# Reshaping a nanobody against a DUF3006 protein

A glutamate stood out on this target, a DUF3006 family protein from Indiicoccus explosivorum. It sat in a loop just after a proline and a phenylalanine, and the starting nanobody's CDR3 gathered around it, while CDR2 ran along a neighbouring strand. Every structure and outcome here was computed, and none was measured.

Target sequence: MKSGKYTVDSIQDGIVKLLYRPDESIEEIIPIEEFPFEVPEGLIIEVRVKDGEAFLEPLYYETMKVEQRMKAKMDELKKRK

Starting nanobody: DVQLVESGGGLVNPGGSLRLSCAASGRTLSTIATGWFRQAPGKEREFVVAIGRGGITADAVSLEGRFTISRDNAKNTVYLQINSLRPEDTAVYYCASAEGPGYGRRPIEEVYDYWGQGTLVTVSS

Here is the predicted structure of the unmutated complex.
Amino acid sequence: MKSGKYTVDSIQDGIVKLLYRPDESIEEIIPIEEFPFEVPEGLIIEVRVKDGEAFLEPLYYETMKVEQRMKAKMDELKKRK
Amino acid sequence: DVQLVESGGGLVNPGGSLRLSCAASGRTLSTIATGWFRQAPGKEREFVVAIGRGGITADAVSLEGRFTISRDNAKNTVYLQINSLRPEDTAVYYCASAEGPGYGRRPIEEVYDYWGQGTLVTVSS
């Protein structure tokens, strides 16, 4: 898989779909039980590839900040409607 | 329940290497997630590296890949290889396991339910 940031796009029937953030046409499909951390929808994961091995880091604070921005935008839109 | 026993800690020189072991009983390690955490004096316990039941690894990027996890299913044992040791790596290292991370939003340190007693690694300064 490519180095960079991915978003957990969906989880269906125990299958996690990751979208590569620089190019969302690039997808990774991984069973949820493969992860050693929780993978909620919207989680941003940093992937680093070294010597053909991939290392994942869940970016909890970055995820929270993105979600807070999206919530604030939705709340603003609801007030205008 | 899972019982976890760490071993292999000790005093090492800066730049050296050390391998820690975590022997498990009560569950087969291939059916659970296993990870290593550490706690330096006066600091909160922090995540180091983990391996999922299918072999996906996660690590803390701040550790610059100096920490490698591996699993020997025949011995029901997980290893932590620590390379290029630095004085700031001095800590008690804990092995931990989780039955299965799910759809939740808990930080990784809250996902792990079973913990060993820890093994001390001291890197001389």
């Amino acid at each position: 898989m490519k180095s960079g940031k991915y978003t957990v796009d969906s989880i269906q029937d125990g299958i996690v779909k990751l979208l590569y953030r620089p190019d969302e046409s690039i997808e990774e499909i991984i069973p949820i039980e493969e992860f050693p951390f929780e993978v909620p929808e919207g989680l941003i994961i940093e992937v680093r590839v070294k010597d053909g091995e991939a290392f994942l880091e869940p970016l909890y604070y970055e995820t929270m900040k993105v979600e807070q921005r999206m919530k604030a935008k939705m709340d603003e839109l609801k007030k205008r409607k | 329940d899972v019982q976890l026993v760490e071993s292999g800690g000790g005093l090492v020189n800066p730049g050296g290497s050390l391998r820690l072991s975590c022997a498990a009983s009560g569950r087969t390690l291939s059916t659970i997630a296993t990870g290593w955490f550490r706690q330096a004096p006066g600091k909160e316990r922090e995540f180091v590296v983990a391996i999922g039941r299918g072999g996906i690894t996660a690590d803390a990027v701040s550790l610059e890949g100096r920490f490698t996890i591996s699993r020997d299913n025949a011995k029901n044992t997980v290893y932590l290889q620590i390379n290029s040791l630095r004085p700031e790596d001095t800590a008690v290292y804990y092995c931990a396991s989780a039955e299965g991370p799910g759809y939740g939003r808990r930080p990784i340190e809250e996902v792990y339910d079973y913990w060993g007693q820890g093994t001390l690694v001291t890197v001389s300064s």

Residues are numbered sequentially along each chain, without an antibody numbering scheme. Each round made substitutions in the parent, the best nanobody so far, and was compared with it.

## The glutamate loop and the adjoining strand

The first round combined Gly104→Asn/Arg106→Gln in CDR3. Gly104 had only grazed the target loop, whereas Arg106 had formed a salt bridge and a backbone hydrogen bond with that glutamate, Glu38. The variant ranked worse, and its placement on the target was uncertain. Glutamine cannot supply arginine's positive charge, a plausible cost, although the asparagine may have contributed.

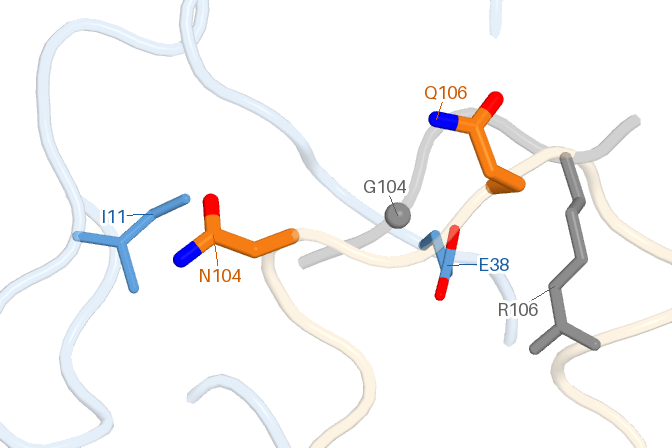
Gly104→Asn/Arg106→Gln near target Ile11 and Glu38, with old side chains gray, new ones orange and target residues blue. Dashes in these pictures mark polar contacts in a single prediction; the discussion ignores those that don't recur across predictions.

Next came Ile56→Phe/Gly102→Asn. Ile56, in CDR2, had rested against target Ile30, Glu34, Pro36 and Leu56, and Gly102 had made a backbone-to-backbone hydrogen bond with target Val39. This pair also ranked worse, with no dependable model of the complex. A side chain at 102 may crowd the close approach of the backbones, but the two effects could not be separated.

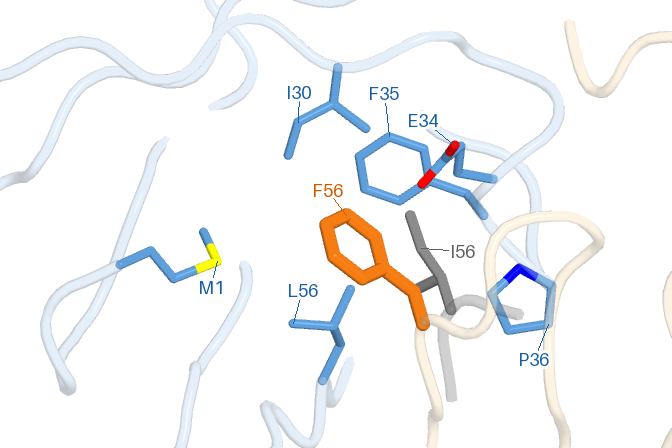
Ile56→Phe among target Met1, Ile30, Glu34, Pro36 and Leu56.

Round three tried Ile56→Phe/Tyr103→Asp, pairing the same CDR2 substitution with replacement of a ring that had leaned on target Ile11 and Ile32. It ranked worse than the parent. No reliable pose emerged, so there were no new contacts to explain why.

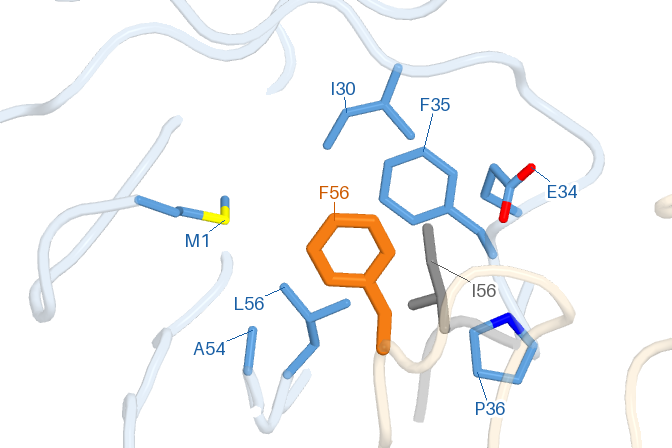
Ile56→Phe beside target Ile30, Phe35, Ala54 and Leu56.

Thr57→Ile/Tyr103→Asp followed. Thr57 had hydrogen-bonded to the backbone of target Ala54 and Leu56, and Tyr103 had covered the two target isoleucines. The result ranked far better and became the parent. Ile57 gave up the Ala54 bond, kept the backbone bond to Leu56 and gained contact with target Phe55. Asp103 only brushed the target, and binder Ile56 lost touch with target Ile30. Isoleucine suits a strand and offers a nonpolar face to an aromatic ring, which may explain the gain, though neither substitution was tested alone.

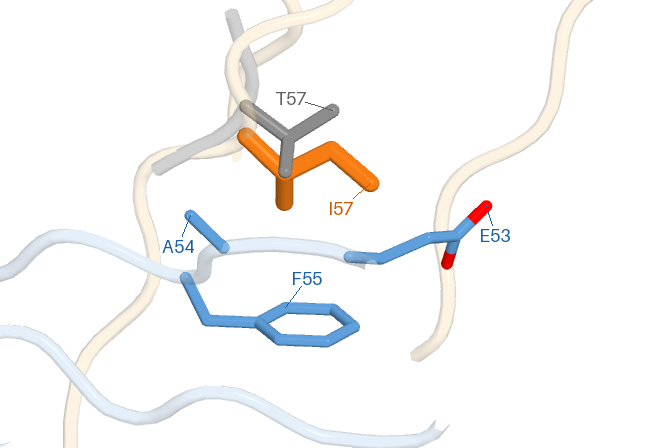
Thr57→Ile alongside target Glu53, Ala54 and Phe55.

## Around the target's proline and strand edge

Round five made Gly54→Asp/Tyr112→Val. Gly54 had hydrogen-bonded through its backbone to target Glu34, and Tyr112 had reached the backbone of target Pro36. The variant ranked far worse and could not be placed with confidence. Aspartate probably brought unwelcome charge or bulk near Glu34, while valine lacks both the reach and the hydroxyl of tyrosine.

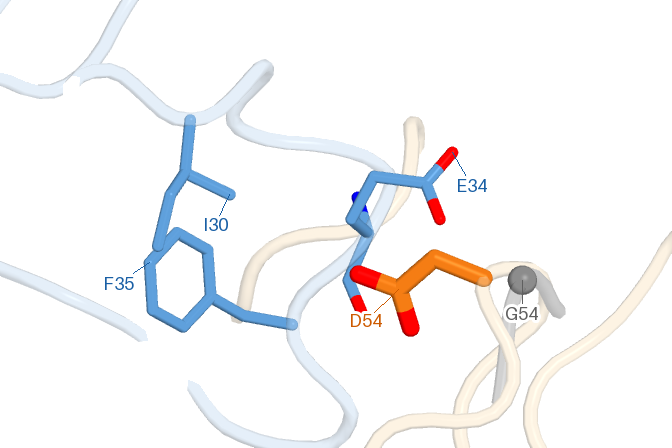
Gly54→Asp, overlaid on the parent's pose, near target Ile30, Glu34 and Phe35.

With Asp59→Gln/Asp103→Trp, both positions lost a negative charge. Asp59 had formed a salt bridge with target Arg48, touched Phe55 and bonded to the Leu56 backbone, while Asp103 had made little contact. This design ranked far worse. Gln59 kept the latter two contacts without the salt bridge, and Trp103 lay against target Ile11. Elsewhere, binder Pro101 gained contact with target Phe35, but binder Arg53 lost its salt bridge to target Glu34. The large indole may have shifted the fit, although these contacts did not single out a cause.

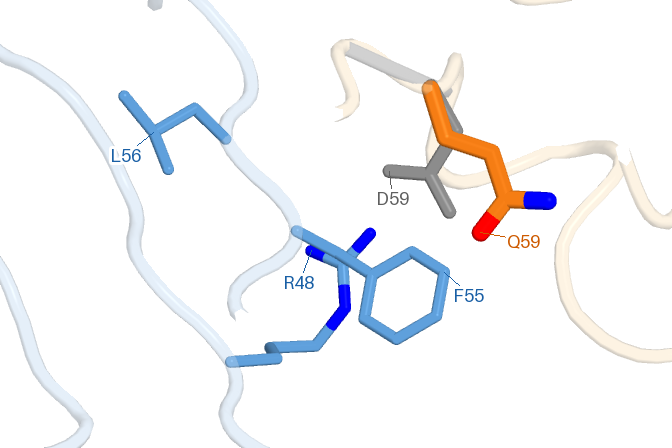
Asp59→Gln next to target Arg48, Phe55 and Leu56.

Ile56→Met/Arg106→Ile replaced the residue touching target Glu34, Pro36 and Leu56, together with the arginine paired with target Glu38. It ranked far worse, leaving the binding mode unresolved. Isoleucine offers nothing to a carboxylate, so the lost charge pairing was a likely factor, and methionine's share remained unknown.

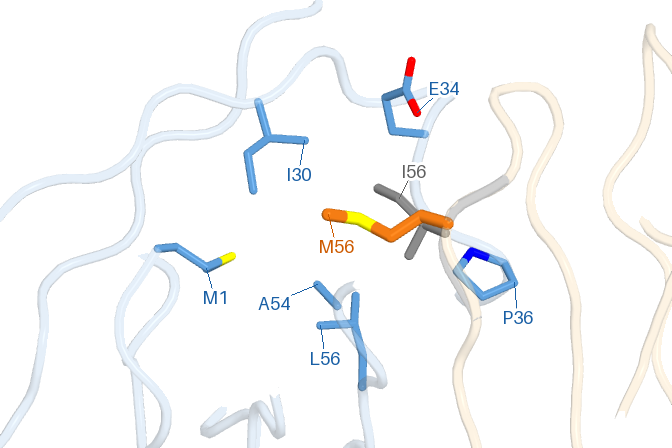
Ile56→Met amid target Ile30, Glu34, Pro36 and Leu56.

Round eight introduced Ile56→Phe/Asp59→Glu. Ile56 had still been touching target Glu34, Pro36 and Leu56, and Asp59 still held its salt bridge and backbone bond. The combination ranked better and was carried forward. Phe56 spread across target Met1, Ile30, Glu34, Phe35, Ala54 and Leu56. Glu59 retained only the contact with target Phe55, so the Arg48 salt bridge was evidently dispensable here.

Neighbours adjusted as well. Binder Ile57 added a backbone bond to target Ala54 and contact with Glu53, and binder Arg53 settled against target Glu34. Binder Ala33 and Ala50 drew away from target Pro36, as did binder Val61 from target Arg48. The ring plausibly filled a largely nonpolar patch more fully. Yet Phe56 had appeared in two variants that ranked worse, so any benefit seemed to depend on the accompanying residues.

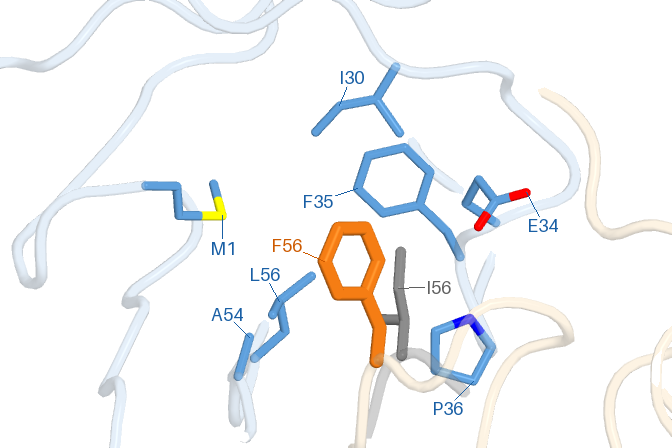
Ile56→Phe with target Met1, Ile30, Glu34, Phe35, Ala54 and Leu56.

## The CDR2 turn and the CDR3 tip

Gly52→Asp/Gly54→Leu gave side chains to two CDR2 glycines. The first had skimmed target Glu34 and Pro36, and the second had made the backbone bond to Glu34. A far worse ranking followed, with no trustworthy pose. Since both charged and nonpolar replacements at 54 had now accompanied losses, the turn may need glycine's small size and backbone freedom.

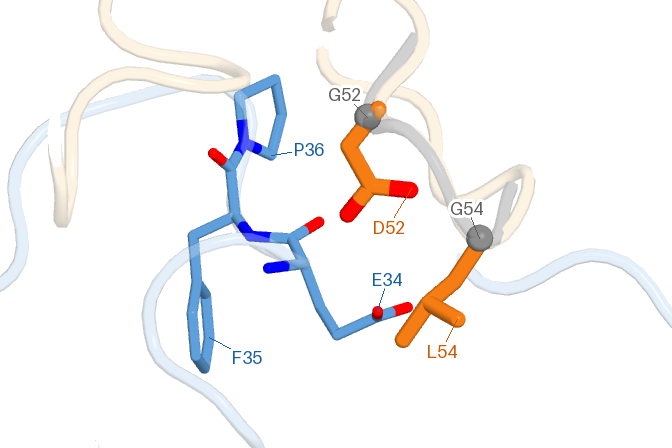
Gly52→Asp/Gly54→Leu, overlaid on the parent's pose, beside target Glu34, Phe35 and Pro36.

Round ten tested Ile51→Pro/Pro101→Lys. Ile51 had lain at the fringe of target Pro36, while Pro101 had nestled against target Pro36, Phe37 and Glu38. The design ranked far worse, and its docking was uncertain. Proline at 51 could disrupt the nanobody's own strand, and flexible lysine would be a poor stand-in for a compact ring at 101.

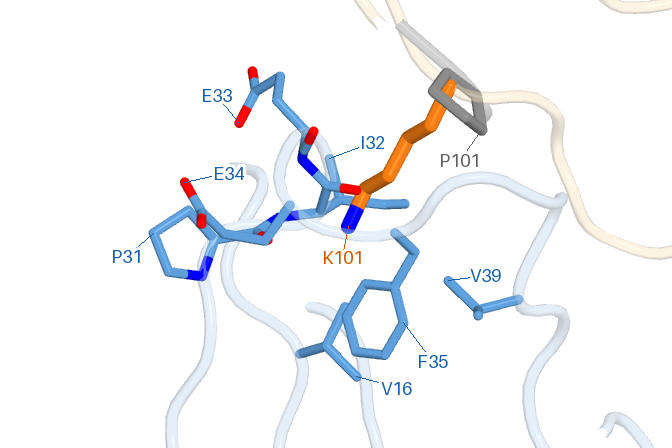
Pro101→Lys, overlaid on the parent's pose, near target Ile32, Glu34, Phe35 and Val39.

In Gly104→Ile/Ile108→Leu, the glycine had been only lightly in touch with target Glu38, Val39 and Pro40, and the isoleucine had met target Phe37. The pair ranked far worse and yielded no convincing complex. A branched residue at 104 may have strained CDR3, since a glycine can shape a loop while contributing little contact itself.

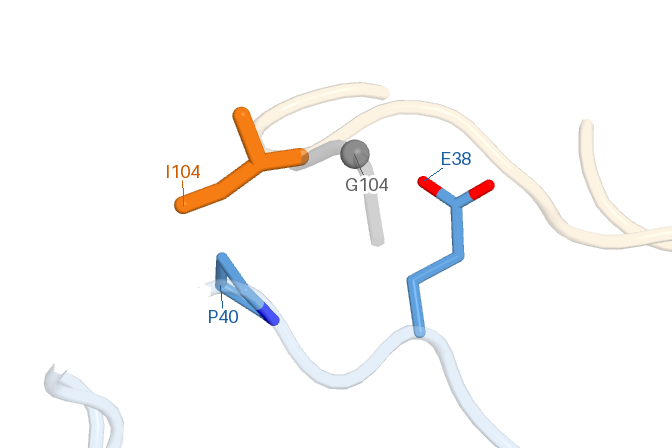
Gly104→Ile, overlaid on the parent's pose, by target Glu38 and Pro40.

## Beside the loop's phenylalanine and glutamate

Ala58→Gly/Arg106→Lys shortened two side chains. Ala58 had touched target Phe37, and Arg106 had paired with target Glu38. Although the charge was conserved, the variant ranked far worse, without a settled pose. Lysine may not reproduce arginine's flat, multi-pronged grip on a carboxylate, and glycine would both remove a methyl contact and loosen the strand.

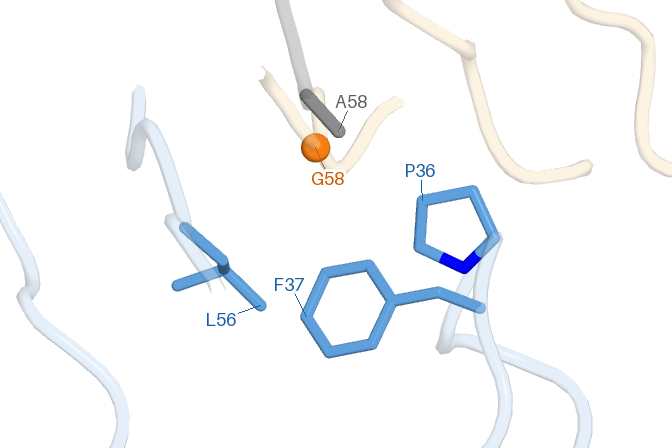
Ala58→Gly near target Pro36, Phe37 and Leu56.

Gly102→Leu/Val111→Phe enlarged two CDR3 residues. Gly102 had hydrogen-bonded through its backbone to target Glu38 and Val39, and Val111 had flanked Glu38. This ranked far worse, and the prediction offered no firm arrangement. Extra bulk at either position could hold CDR3 too far from the target loop for those bonds to form.

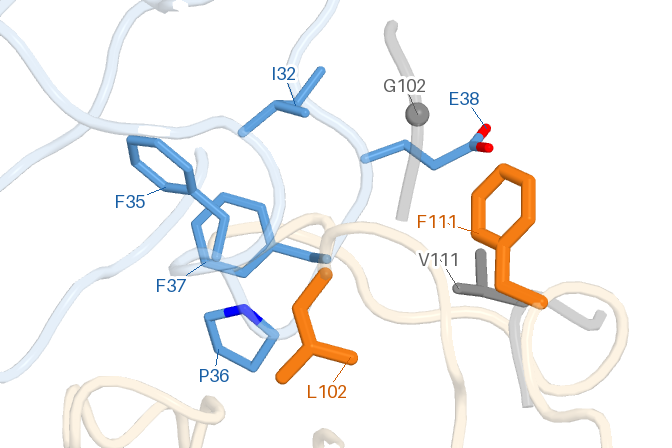
Gly102→Leu/Val111→Phe, overlaid on the parent's pose, around target Phe35, Pro36, Phe37 and Glu38.

Round fourteen installed aromatic rings with Ala33→Phe/Gly52→Tyr. Binder Ala33, in CDR1, and Gly52 had both just grazed target Pro36, and the glycine had also brushed Glu34. The outcome was a far worse rank and an unreliable pose. Light contact need not mean spare room, and these small residues probably left the clearance that the target's proline required.

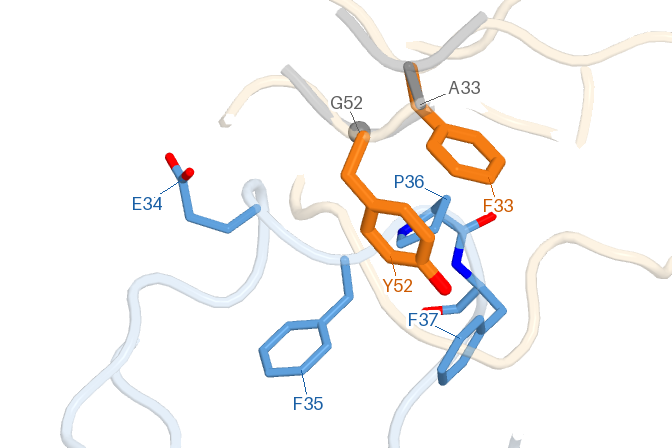
Ala33→Phe/Gly52→Tyr, overlaid on the parent's pose, facing target Glu34, Pro36 and Phe37.

Phe56→Gly/Arg106→Val exchanged the ring lying between target Ile30, Phe35 and Leu56 and the arginine bound to target Glu38. It ranked far worse, with no clear placement. Glycine would leave the nonpolar patch uncovered and valine could form no salt bridge, so either might account for the drop.

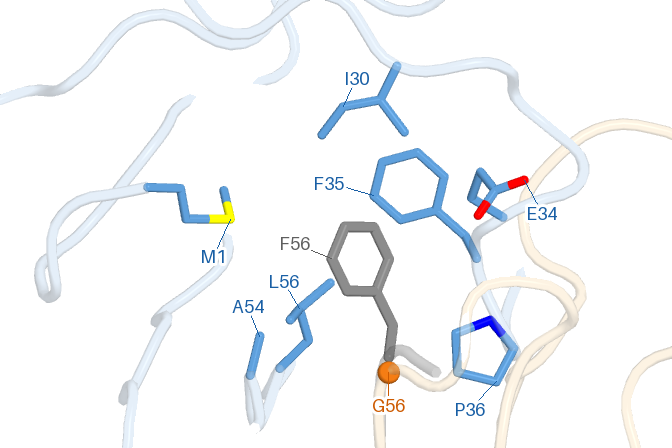
Phe56→Gly among target Met1, Ile30, Phe35, Ala54 and Leu56.

Arg53→Tyr/Arg106→Leu removed two positive charges. Arg53 had lain along target Glu33 and Glu34, forming a salt bridge with the latter, and Arg106 had done the same job at target Glu38. The variant ranked far worse, and no pose was well supported. Neutral side chains presumably complemented this acidic surface less well.

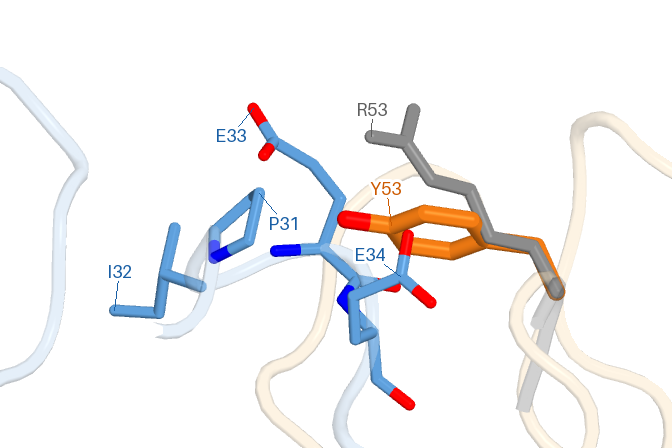
Arg53→Tyr near target Pro31, Ile32, Glu33 and Glu34.

Pro101→Gln/Ile108→Leu altered two residues touching target Phe37, of which the proline had also met Pro36 and Glu38. Again the design ranked far worse, and its orientation was in doubt. Glutamine would give up proline's rigidity and nonpolar surface. Leu108 had now appeared in two unfavourable variants, but never alone, so its role stayed open.

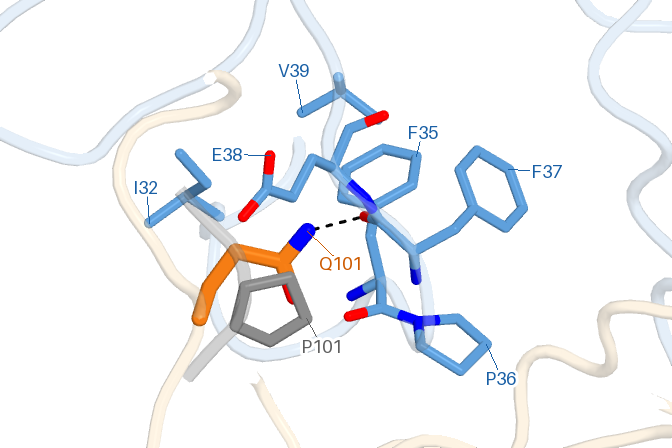
Pro101→Gln beside target Phe35, Pro36, Phe37 and Glu38.

Pro101→Ser/Gly102→Ala changed the adjacent residues that had pressed against target Pro36 through Glu38 and bonded to the Val39 backbone. Even these small replacements ranked far worse, leaving no credible pose. A rigid proline followed by a flexible glycine probably set a backbone shape that the alternatives could not easily adopt.

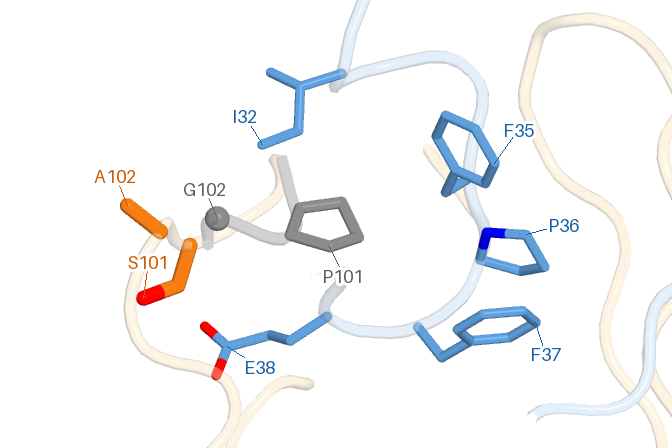
Pro101→Ser/Gly102→Ala, overlaid on the parent's pose, next to target Pro36, Phe37 and Glu38.

## The whole interface

The best design was the parent from round eight, carrying Ile56→Phe/Thr57→Ile/Asp59→Glu/Tyr103→Asp. It ranked far better than the starting nanobody, and its interface was predicted with confidence.

Final nanobody: DVQLVESGGGLVNPGGSLRLSCAASGRTLSTIATGWFRQAPGKEREFVVAIGRGGFIAEAVSLEGRFTISRDNAKNTVYLQINSLRPEDTAVYYCASAEGPGDGRRPIEEVYDYWGQGTLVTVSS

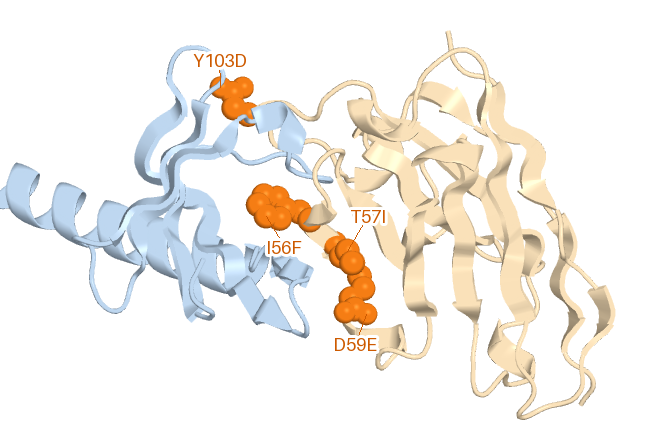
The final complex, with the target pale blue, the binder pale orange and side chains that differ from the start as orange spheres.

The predictions favored a binder that grips the target's strand and loop together. Along the strand, binder position 57 suited a branched nonpolar residue beside target Phe55, with backbone bonds to Ala54 and Leu56. An aromatic ring at binder position 56 covered the patch around target Ile30, Phe35 and Leu56, but was favored only alongside Ile57, Glu59 and Asp103. Neither a ring at 103 nor a salt bridge to target Arg48 was required.

The target's acidic residues were met by binder arginines: Arg53 at Glu34, Arg105 at Glu67 and Arg106 at Glu38. Every variant replacing Arg106 ranked lower, even with lysine. Around the target loop, the models favored keeping binder Pro101 and Gly102 for close approach, Ala58 and Ile108 against target Phe37, and Tyr112 for its bond to the Pro36 backbone.

Because substitutions came in pairs, these preferences remain inferences. The predictions argued most consistently against removing Arg106 or Pro101, and against adding side chains to the binder's glycines at 52, 54, 102 and 104.